How does a small helical protein cover a greasy patch while accommodating the polar groups around it? That is the problem posed by this bacterial DNA-binding protein, whose largely helical site presents aliphatic, aromatic and sulfur-containing side chains alongside asparagine, glutamine and threonine. All structures and binding outcomes here are computed rather than measured.

Target sequence: MTFIDFKKLLLDAEITIPKFSKLIKVSEKNLQAYKQKGVVPNTIAVIVTCFSQMKKNGMDYHSIIDSLELEAKTKKGAGFSKKEKDNSHKTKQKINID

Starting binder, 68 residues: SEELMVAILEAALRQYRAGEVSEAAFRRFVDALEEVLDSDGDEDEDDEEFVRALRRIIRRARREIEAS

In silico complex, binder last:
Amino acid sequence: MTFIDFKKLLLDAEITIPKFSKLIKVSEKNLQAYKQKGVVPNTIAVIVTCFSQMKKNGMDYHSIIDSLELEAKTKKGAGFSKKEKDNSHKTKQKINID
Amino acid sequence: SEELMVAILEAALRQYRAGEVSEAAFRRFVDALEEVLDSDGDEDEDDEEFVRALRRIIRRARREIEAS
Repeated sequence: MTFIDFKKLLLDAEITIPKFSKLIKVSEKNLQAYKQKGVVPNTIAVIVTCFSQMKKNGMDYHSIIDSLELEAKTKKGAGFSKKEKDNSHKTKQKINID
Repeated sequence: SEELMVAILEAALRQYRAGEVSEAAFRRFVDALEEVLDSDGDEDEDDEEFVRALRRIIRRARREIEAS
């Protein structure tokens, strides 16, 4: 999926870049880096397609977004395990290679 | 992440089960997601796990359509 198509799908779904970055846990800076690449990764492409297709098909995606924002706040409060998991993965690989 | 995708698709399936979305509309939604997966570029191992989880959920969604 091209970055242009990605931005079009976000606009179609009426989702701002700041809101989308929070939902998928990717900084706006990292999303803007895909602009230079010209393409977005599969994970981002599928998620934005979900929201745009829900809108096109008359499906209620706003309640899903609201629910996910509540889960994001809960994960932020419990984020210790997620952050430690990412750091542990990095440390684990470094130990094996060093 | 995989959890985000699962939450979105489970909510969509609930709407279909409740009759809030027609079979044709839900099938178009599922078809569009599968099309994006089939046209993906190269990604890391996290992308492969994401794709595997999504294909499993798509199969579940298609089984729900057939059972209707």

From the binder's first helix, Leu4 and Ile8 meet hydrophobic target residues including Ile47, Cys50 and Phe51. From its second, Phe29 lies against target Cys50, Gln53, Met54 and Met59. From its third, Phe50 and Leu54 cover target Val46. Each step makes one or more swaps in the parent sequence, meaning the best binder so far.

## Step 1: Positions 8 and 32

With isoleucine 8 to tyrosine and alanine 32 to serine, predicted affinity declines. Tyr8 hydrogen-bonds to the backbone of target Leu23 and reaches Ile64, Ile65 and Leu68, but leaves Cys50 and Met54. Ser32 still touches target Gln53. The new bond may not repay the lost packing, although either swap could be responsible. Neither is kept.

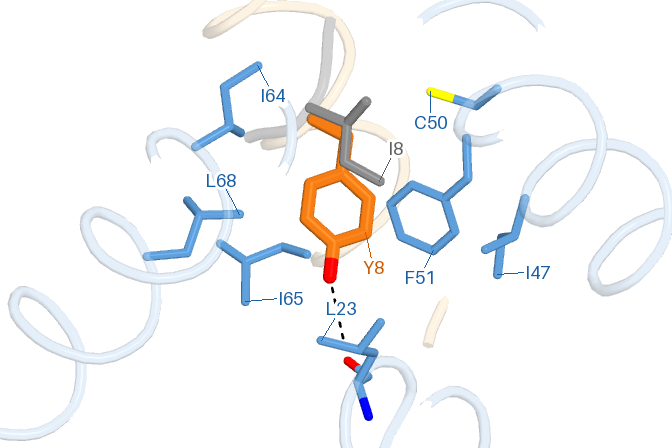
Isoleucine 8 (gray) to tyrosine (orange), with target residues in blue, including Leu23, Cys50, Phe51 and Ile64. Each close-up shows one of several predicted models, with close polar atoms joined by dashes; the description keeps to bonds found in a majority of the models.

## Step 2: Position 33

Changing leucine 33 to phenylalanine is predicted to loosen binding. This second-helix residue keeps target Cys50 and trades Thr49 for Val46, while binder Phe50 and Leu54 both lose that valine. The ring appears to compete for surface that is already covered, and leucine stays.

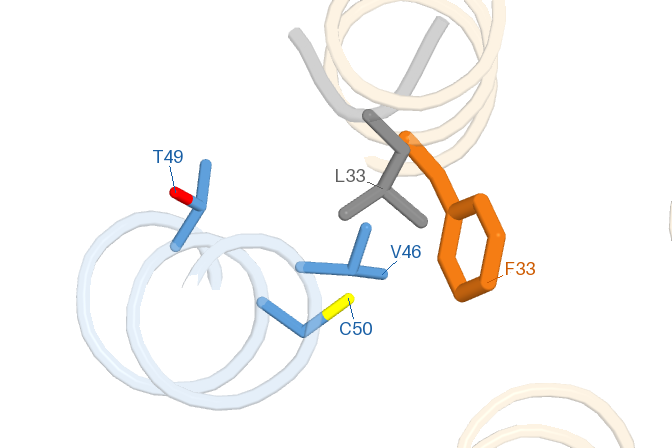
Leucine 33 to phenylalanine, near target Val46, Thr49 and Cys50.

## Step 3: Position 40

Aspartate 40 to isoleucine gives an improved binder in the prediction. The aspartate, on the second helix, only grazes target Asn42. Isoleucine rests against it, and binder Asp47 gains both packing and a hydrogen bond there, though binder Ile8 loses target Cys50. Removing one carboxylate may help another approach the asparagine. This becomes the parent sequence.

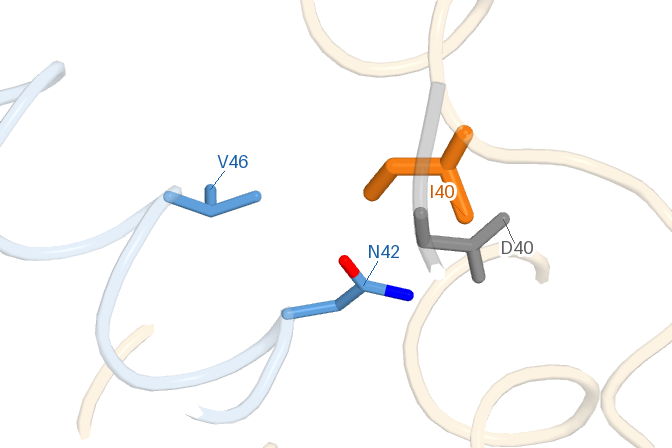
Aspartate 40 to isoleucine, beside target Asn42 and Val46.

## Step 4: Positions 1 and 32

For serine 1 to methionine with alanine 32 to proline, the prediction is a decline from the parent sequence. Binder Met1 spreads over target Ile24, Thr43, Ile44 and Ile47, where serine makes little contact, and Pro32 keeps target Gln53. Proline cannot donate a backbone hydrogen bond, so strain in the second helix may outweigh the added packing. Both swaps are dropped.

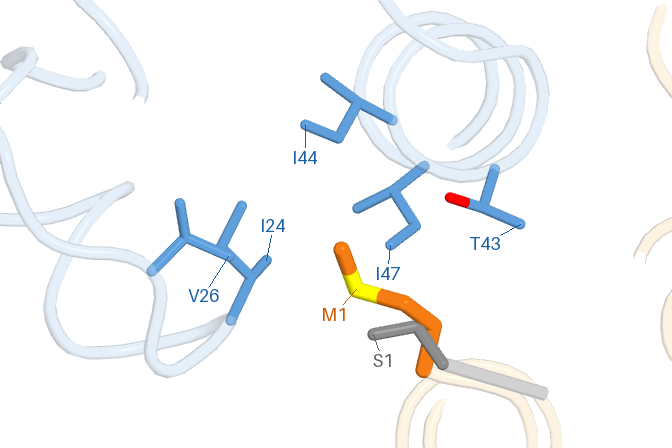
Serine 1 to methionine, near target Ile24, Thr43, Ile44 and Ile47.

## Step 5: Positions 32 and 40

Under alanine 32 to tyrosine and isoleucine 40 to threonine, computed affinity hardly moves. Tyr32 touches target Thr49 as well as Gln53, Thr40 stays against target Asn42, and binder Met5 loses target Val46. The swaps may each be neutral, or they may cancel. The parent sequence stands.

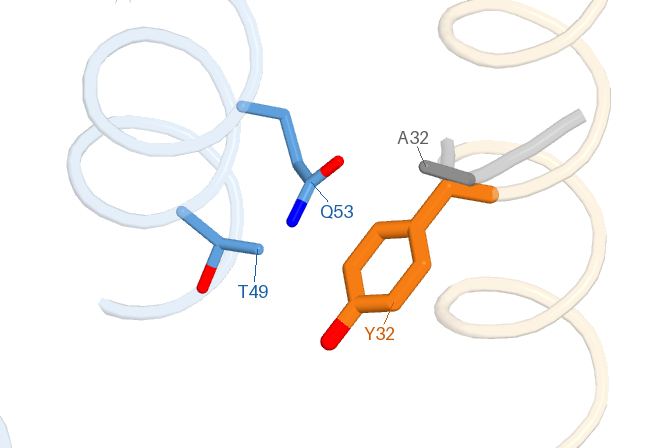
Alanine 32 to tyrosine, with target Thr49 and Gln53.

## Step 6: Position 36

With valine 36 to lysine, predicted affinity improves. In the parent sequence, valine touches only Thr49 of the target. Lysine also reaches Ala45, and neighbouring binder Leu37 meets target Val46. No salt bridge appears, so the benefit may come from lysine's long hydrocarbon stem, which can pack while its charge stays in water. Lys36 is carried forward.

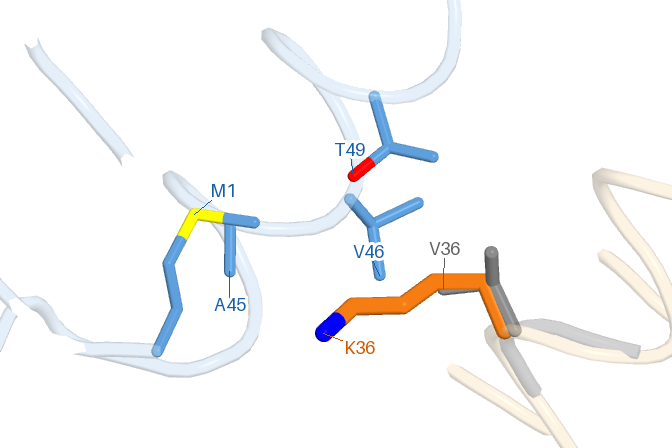
Valine 36 to lysine, near target Ala45, Val46 and Thr49.

## Step 7: Position 32

With alanine 32 to proline alone, the design is expected to bind more loosely. Contact with target Gln53 survives, but binder Phe26 loses target Met59, and binder Lys36 loses target Ala45 and Thr49. Losses on both sides of the proline suggest a disturbed helix, consistent with step 4. Alanine stays.

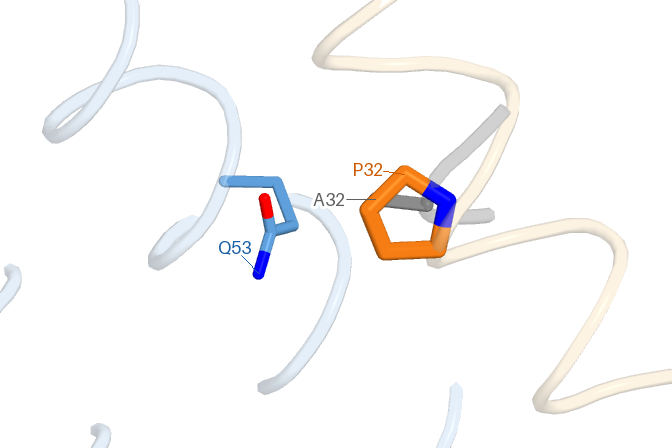
Alanine 32 to proline, beside target Gln53.

## Step 8: Positions 26 and 29

Phenylalanine 26 to leucine with phenylalanine 29 to leucine yields a weaker predicted binder. Leu26 lets go of target Met59, while Leu29 retains target Cys50, Gln53, Met54 and Met59. Smaller side chains may cover this patch less fully, and gains elsewhere, including a hydrogen bond from the binder's Ala25 backbone to target Asn57, do not compensate. Both rings remain.

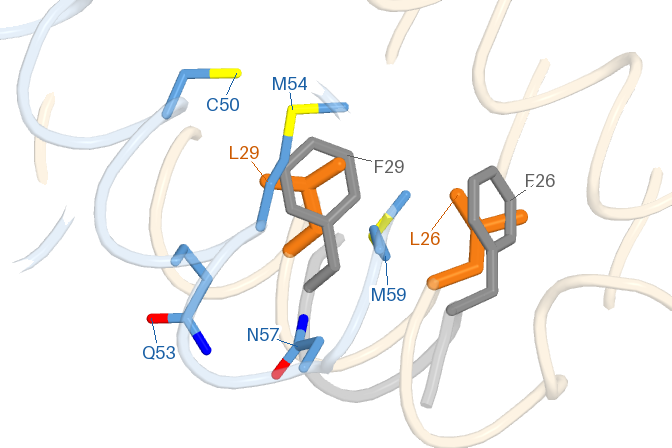
Phenylalanines 26 and 29 to leucine, with target Cys50, Gln53, Met54, Asn57 and Met59.

## Step 9: Positions 32 and 40

For alanine 32 to threonine with isoleucine 40 to serine, the computed result is a steep decline. Ser40 replaces packing against target Asn42 with a hydrogen bond, and Thr32 keeps target Gln53. Binder Ile8, Lys36 and Leu37 lose target Ile64, Ala45 and Val46, respectively. Both new residues favor helices less than those they replace, which may unsettle the second helix. Neither is kept.

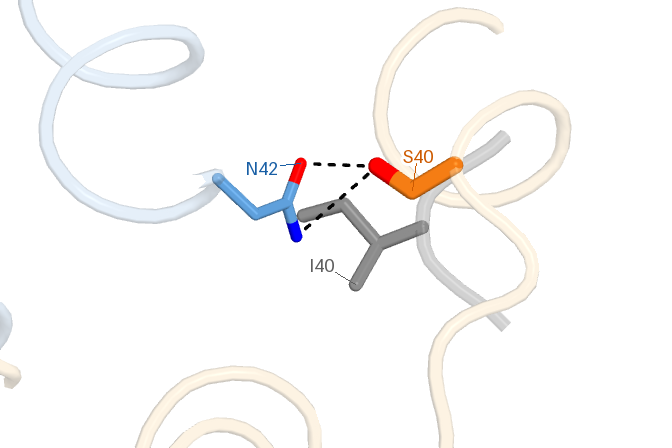
Isoleucine 40 to serine beside target Asn42, with the old binder laid onto the new pose.

## Step 10: Positions 5, 9 and 50

Under methionine 5 to tyrosine, leucine 9 to isoleucine and phenylalanine 50 to threonine, predicted affinity rises. Tyr5 keeps target Val46 but gives up Ile47 and Cys50, and Thr50 only brushes target Thr43 and Val46, which the ring had covered. In exchange, Ile9 settles onto target Cys50, which leucine scarcely reaches. Binder Leu4 gains target Ile47, and binder Ile8 gains target Cys50 and Met54.

The first helix seems better seated, though no single swap can take the credit. All three enter the parent sequence.

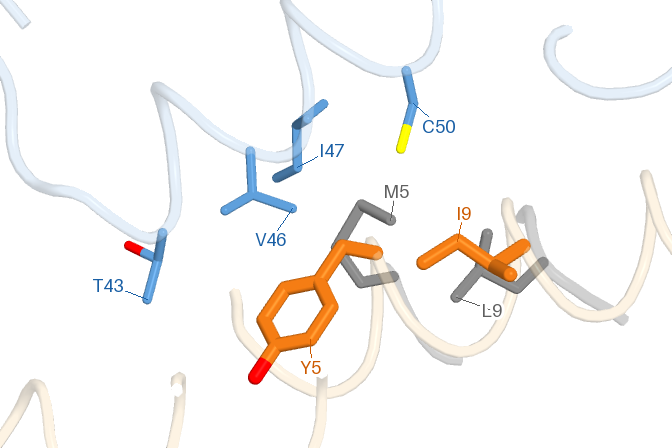
Methionine 5 to tyrosine and leucine 9 to isoleucine, near target Thr43, Val46, Ile47 and Cys50.

## Step 11: Positions 9, 25 and 40

With isoleucine 9 to valine, alanine 25 to histidine and isoleucine 40 to asparagine, modelled affinity declines. His25 packs and hydrogen-bonds with target Asn57, which alanine only skims, but Val9 loses target Cys50 and Asn40 loses target Asn42. As in step 1, new polar contacts may be poor payment for lost packing. The swaps are discarded.

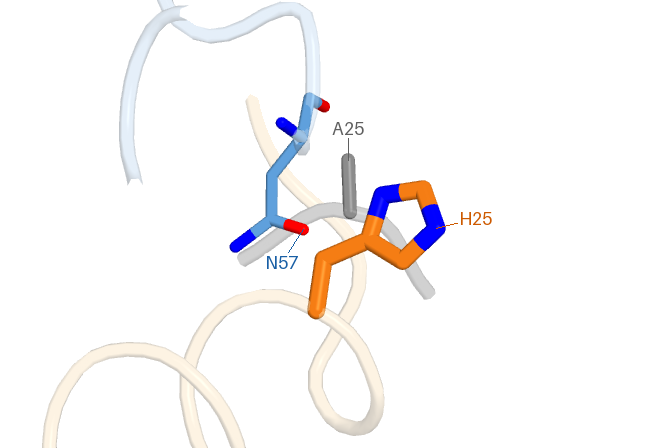
Alanine 25 to histidine, beside target Asn57.

## Step 12: Positions 29, 36 and 40

Phenylalanine 29 to isoleucine, lysine 36 to histidine and isoleucine 40 to glutamate are together predicted to loosen binding greatly. The variant cannot be placed reliably on the target, so its contacts offer no explanation. Losing the central ring and returning a negative charge to position 40 are both plausible causes. The parent sequence is unchanged.

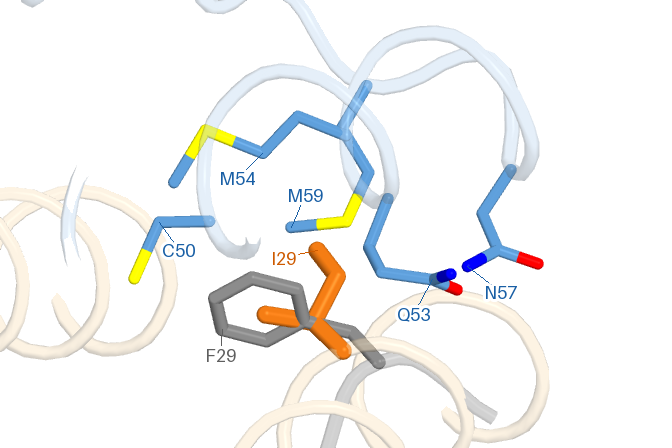
Phenylalanine 29 to isoleucine, with the variant laid onto the earlier pose near target Cys50, Gln53, Met54 and Met59.

## Step 13: Position 5

Tyrosine 5 to leucine behaves as a poorer binder in the prediction. Leucine keeps target Val46 and adds Ile47, yet binder Ile8 loses target Met54. Tyrosine is retained, and its advantage may lie in how it positions the rest of the helix.

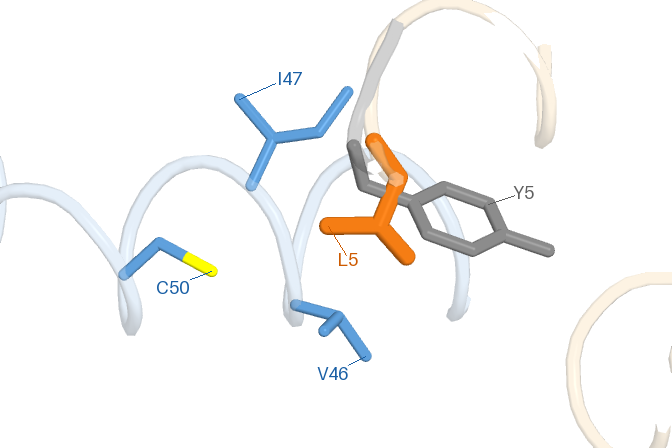
Tyrosine 5 to leucine near target Val46, Ile47 and Cys50, with the old binder laid onto the new pose.

## Step 14: Positions 8, 29 and 33

For isoleucine 8 to methionine, phenylalanine 29 to threonine and leucine 33 to serine, the prediction falls far below the parent sequence. No dependable bound structure emerges. All three original residues lie at or near target Cys50, and making two of them small and polar probably uncovers the hydrophobic patch. None of the swaps is kept.

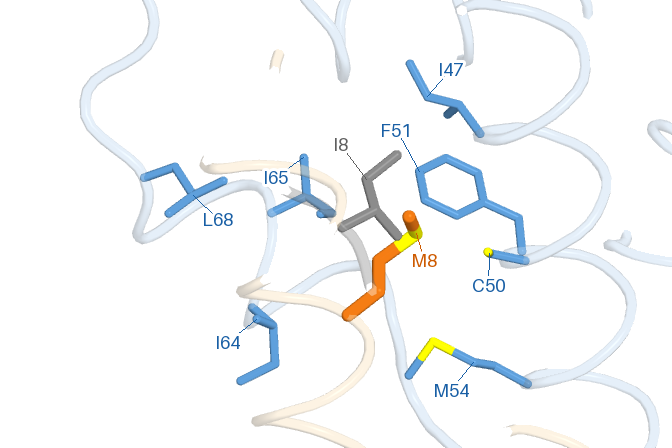
Isoleucine 8 to methionine, with target Cys50, Phe51, Met54, Ile64 and Leu68.

## Step 15: Position 4

Under leucine 4 to tyrosine, computed affinity moves downward. Both side chains touch target Ile24 and Ile47, but tyrosine exchanges target Leu23 and Leu68 for Lys25. The longer, hydroxyl-tipped residue seems less suited to this aliphatic cluster, and leucine stays.

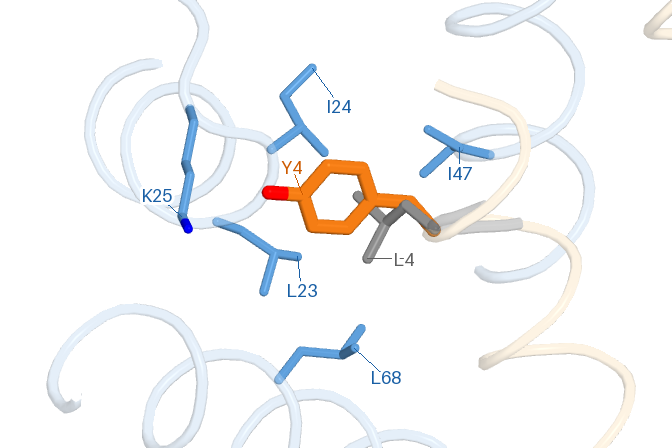
Leucine 4 to tyrosine, among target Leu23, Ile24, Lys25, Ile47 and Leu68.

## Step 16: Positions 8 and 33

With isoleucine 8 to phenylalanine and leucine 33 to isoleucine, predicted affinity drops sharply. Phe8 keeps isoleucine's partners, and Ile33 meets target Thr49 and Cys50, where leucine makes only faint contact. However, binder Leu4 loses target Ile47 and Leu68, and binder Tyr5 shifts from target Val46 to Thr43 and Ile47. The ring may displace the first helix, though the contacts do not fully explain so large a drop. Both swaps are set aside.

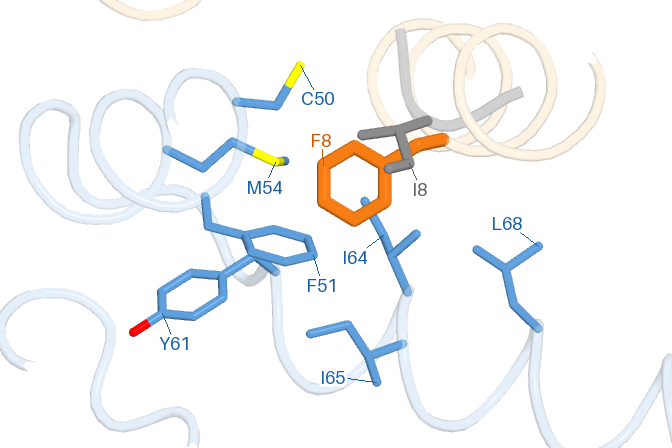
Isoleucine 8 to phenylalanine, among target Cys50, Phe51, Met54, Ile64 and Leu68.

## Step 17: Positions 8 and 50

With isoleucine 8 to leucine and threonine 50 to phenylalanine, the design is expected to bind more tightly. Leu8 keeps target Cys50, Phe51, Met54 and Ile64 while releasing Leu68. The restored Phe50 covers target Asn42, Thr43 and Val46, which threonine leaves largely untouched. Binder Leu4 trades target Ile24 and Leu68 for Phe51, and binder Gln15 closes onto target Met59 and Asp60. Leucine's helix preference and the ring's wider coverage could each contribute, and both swaps are kept.

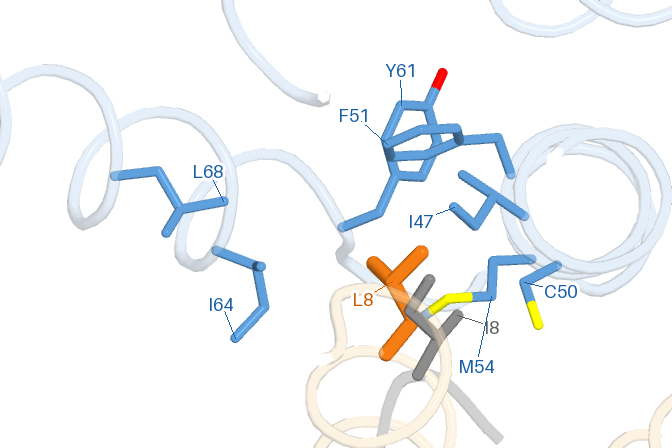
Isoleucine 8 to leucine, among target Cys50, Phe51, Met54, Ile64 and Leu68.

## What the target asks of a binder

Step 17 gives the best design overall, predicted to bind far better than the start. It carries Tyr5, Leu8, Ile9, Lys36 and Ile40, with position 50 back at its original phenylalanine.

Final sequence: SEELYVALIEAALRQYRAGEVSEAAFRRFVDALEEKLDSIGDEDEDDEEFVRALRRIIRRARREIEAS

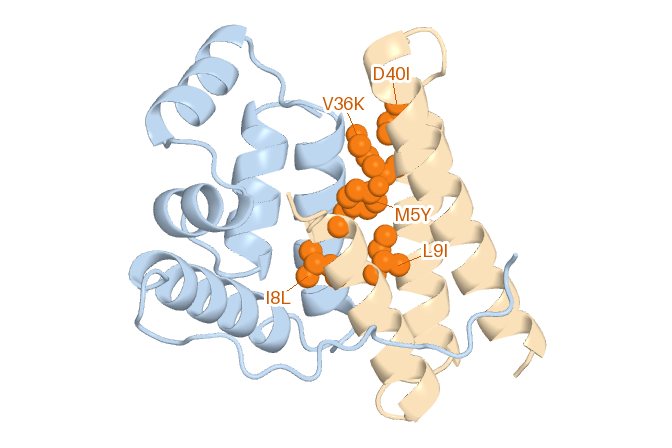
The final complex, with the target pale blue, the binder pale orange and side chains that differ from the start as orange spheres.

The predictions favor close hydrophobic coverage of target Ile47, Cys50, Phe51, Met54, Met59 and Ile64. The binder's first helix supplies medium-sized aliphatic residues at positions 4, 8 and 9, and its second supplies the rings of Phe26 and Phe29, supported by Leu33. Binder Tyr5, Phe50 and Leu54 cover target Val46, although step 10 shows that a design can improve without the ring at position 50.

At the polar rim, the favored design hydrogen-bonds through binder Gln15, Arg28 and Asp47 to the target's Asp60 backbone, Asn57 and Asn42, respectively. Isoleucine is preferred to aspartate at binder position 40, and lysine to valine at 36, even though that lysine has no steady target contact in the final structure.

In the binder, the predictions argue directly against tyrosine at 4, leucine at 5, proline at 32 and phenylalanine at 33. Less certainly, because the swaps come in combination, they discourage an aromatic residue at 8, a smaller residue at 29, and trading hydrophobic packing for an extra hydrogen bond.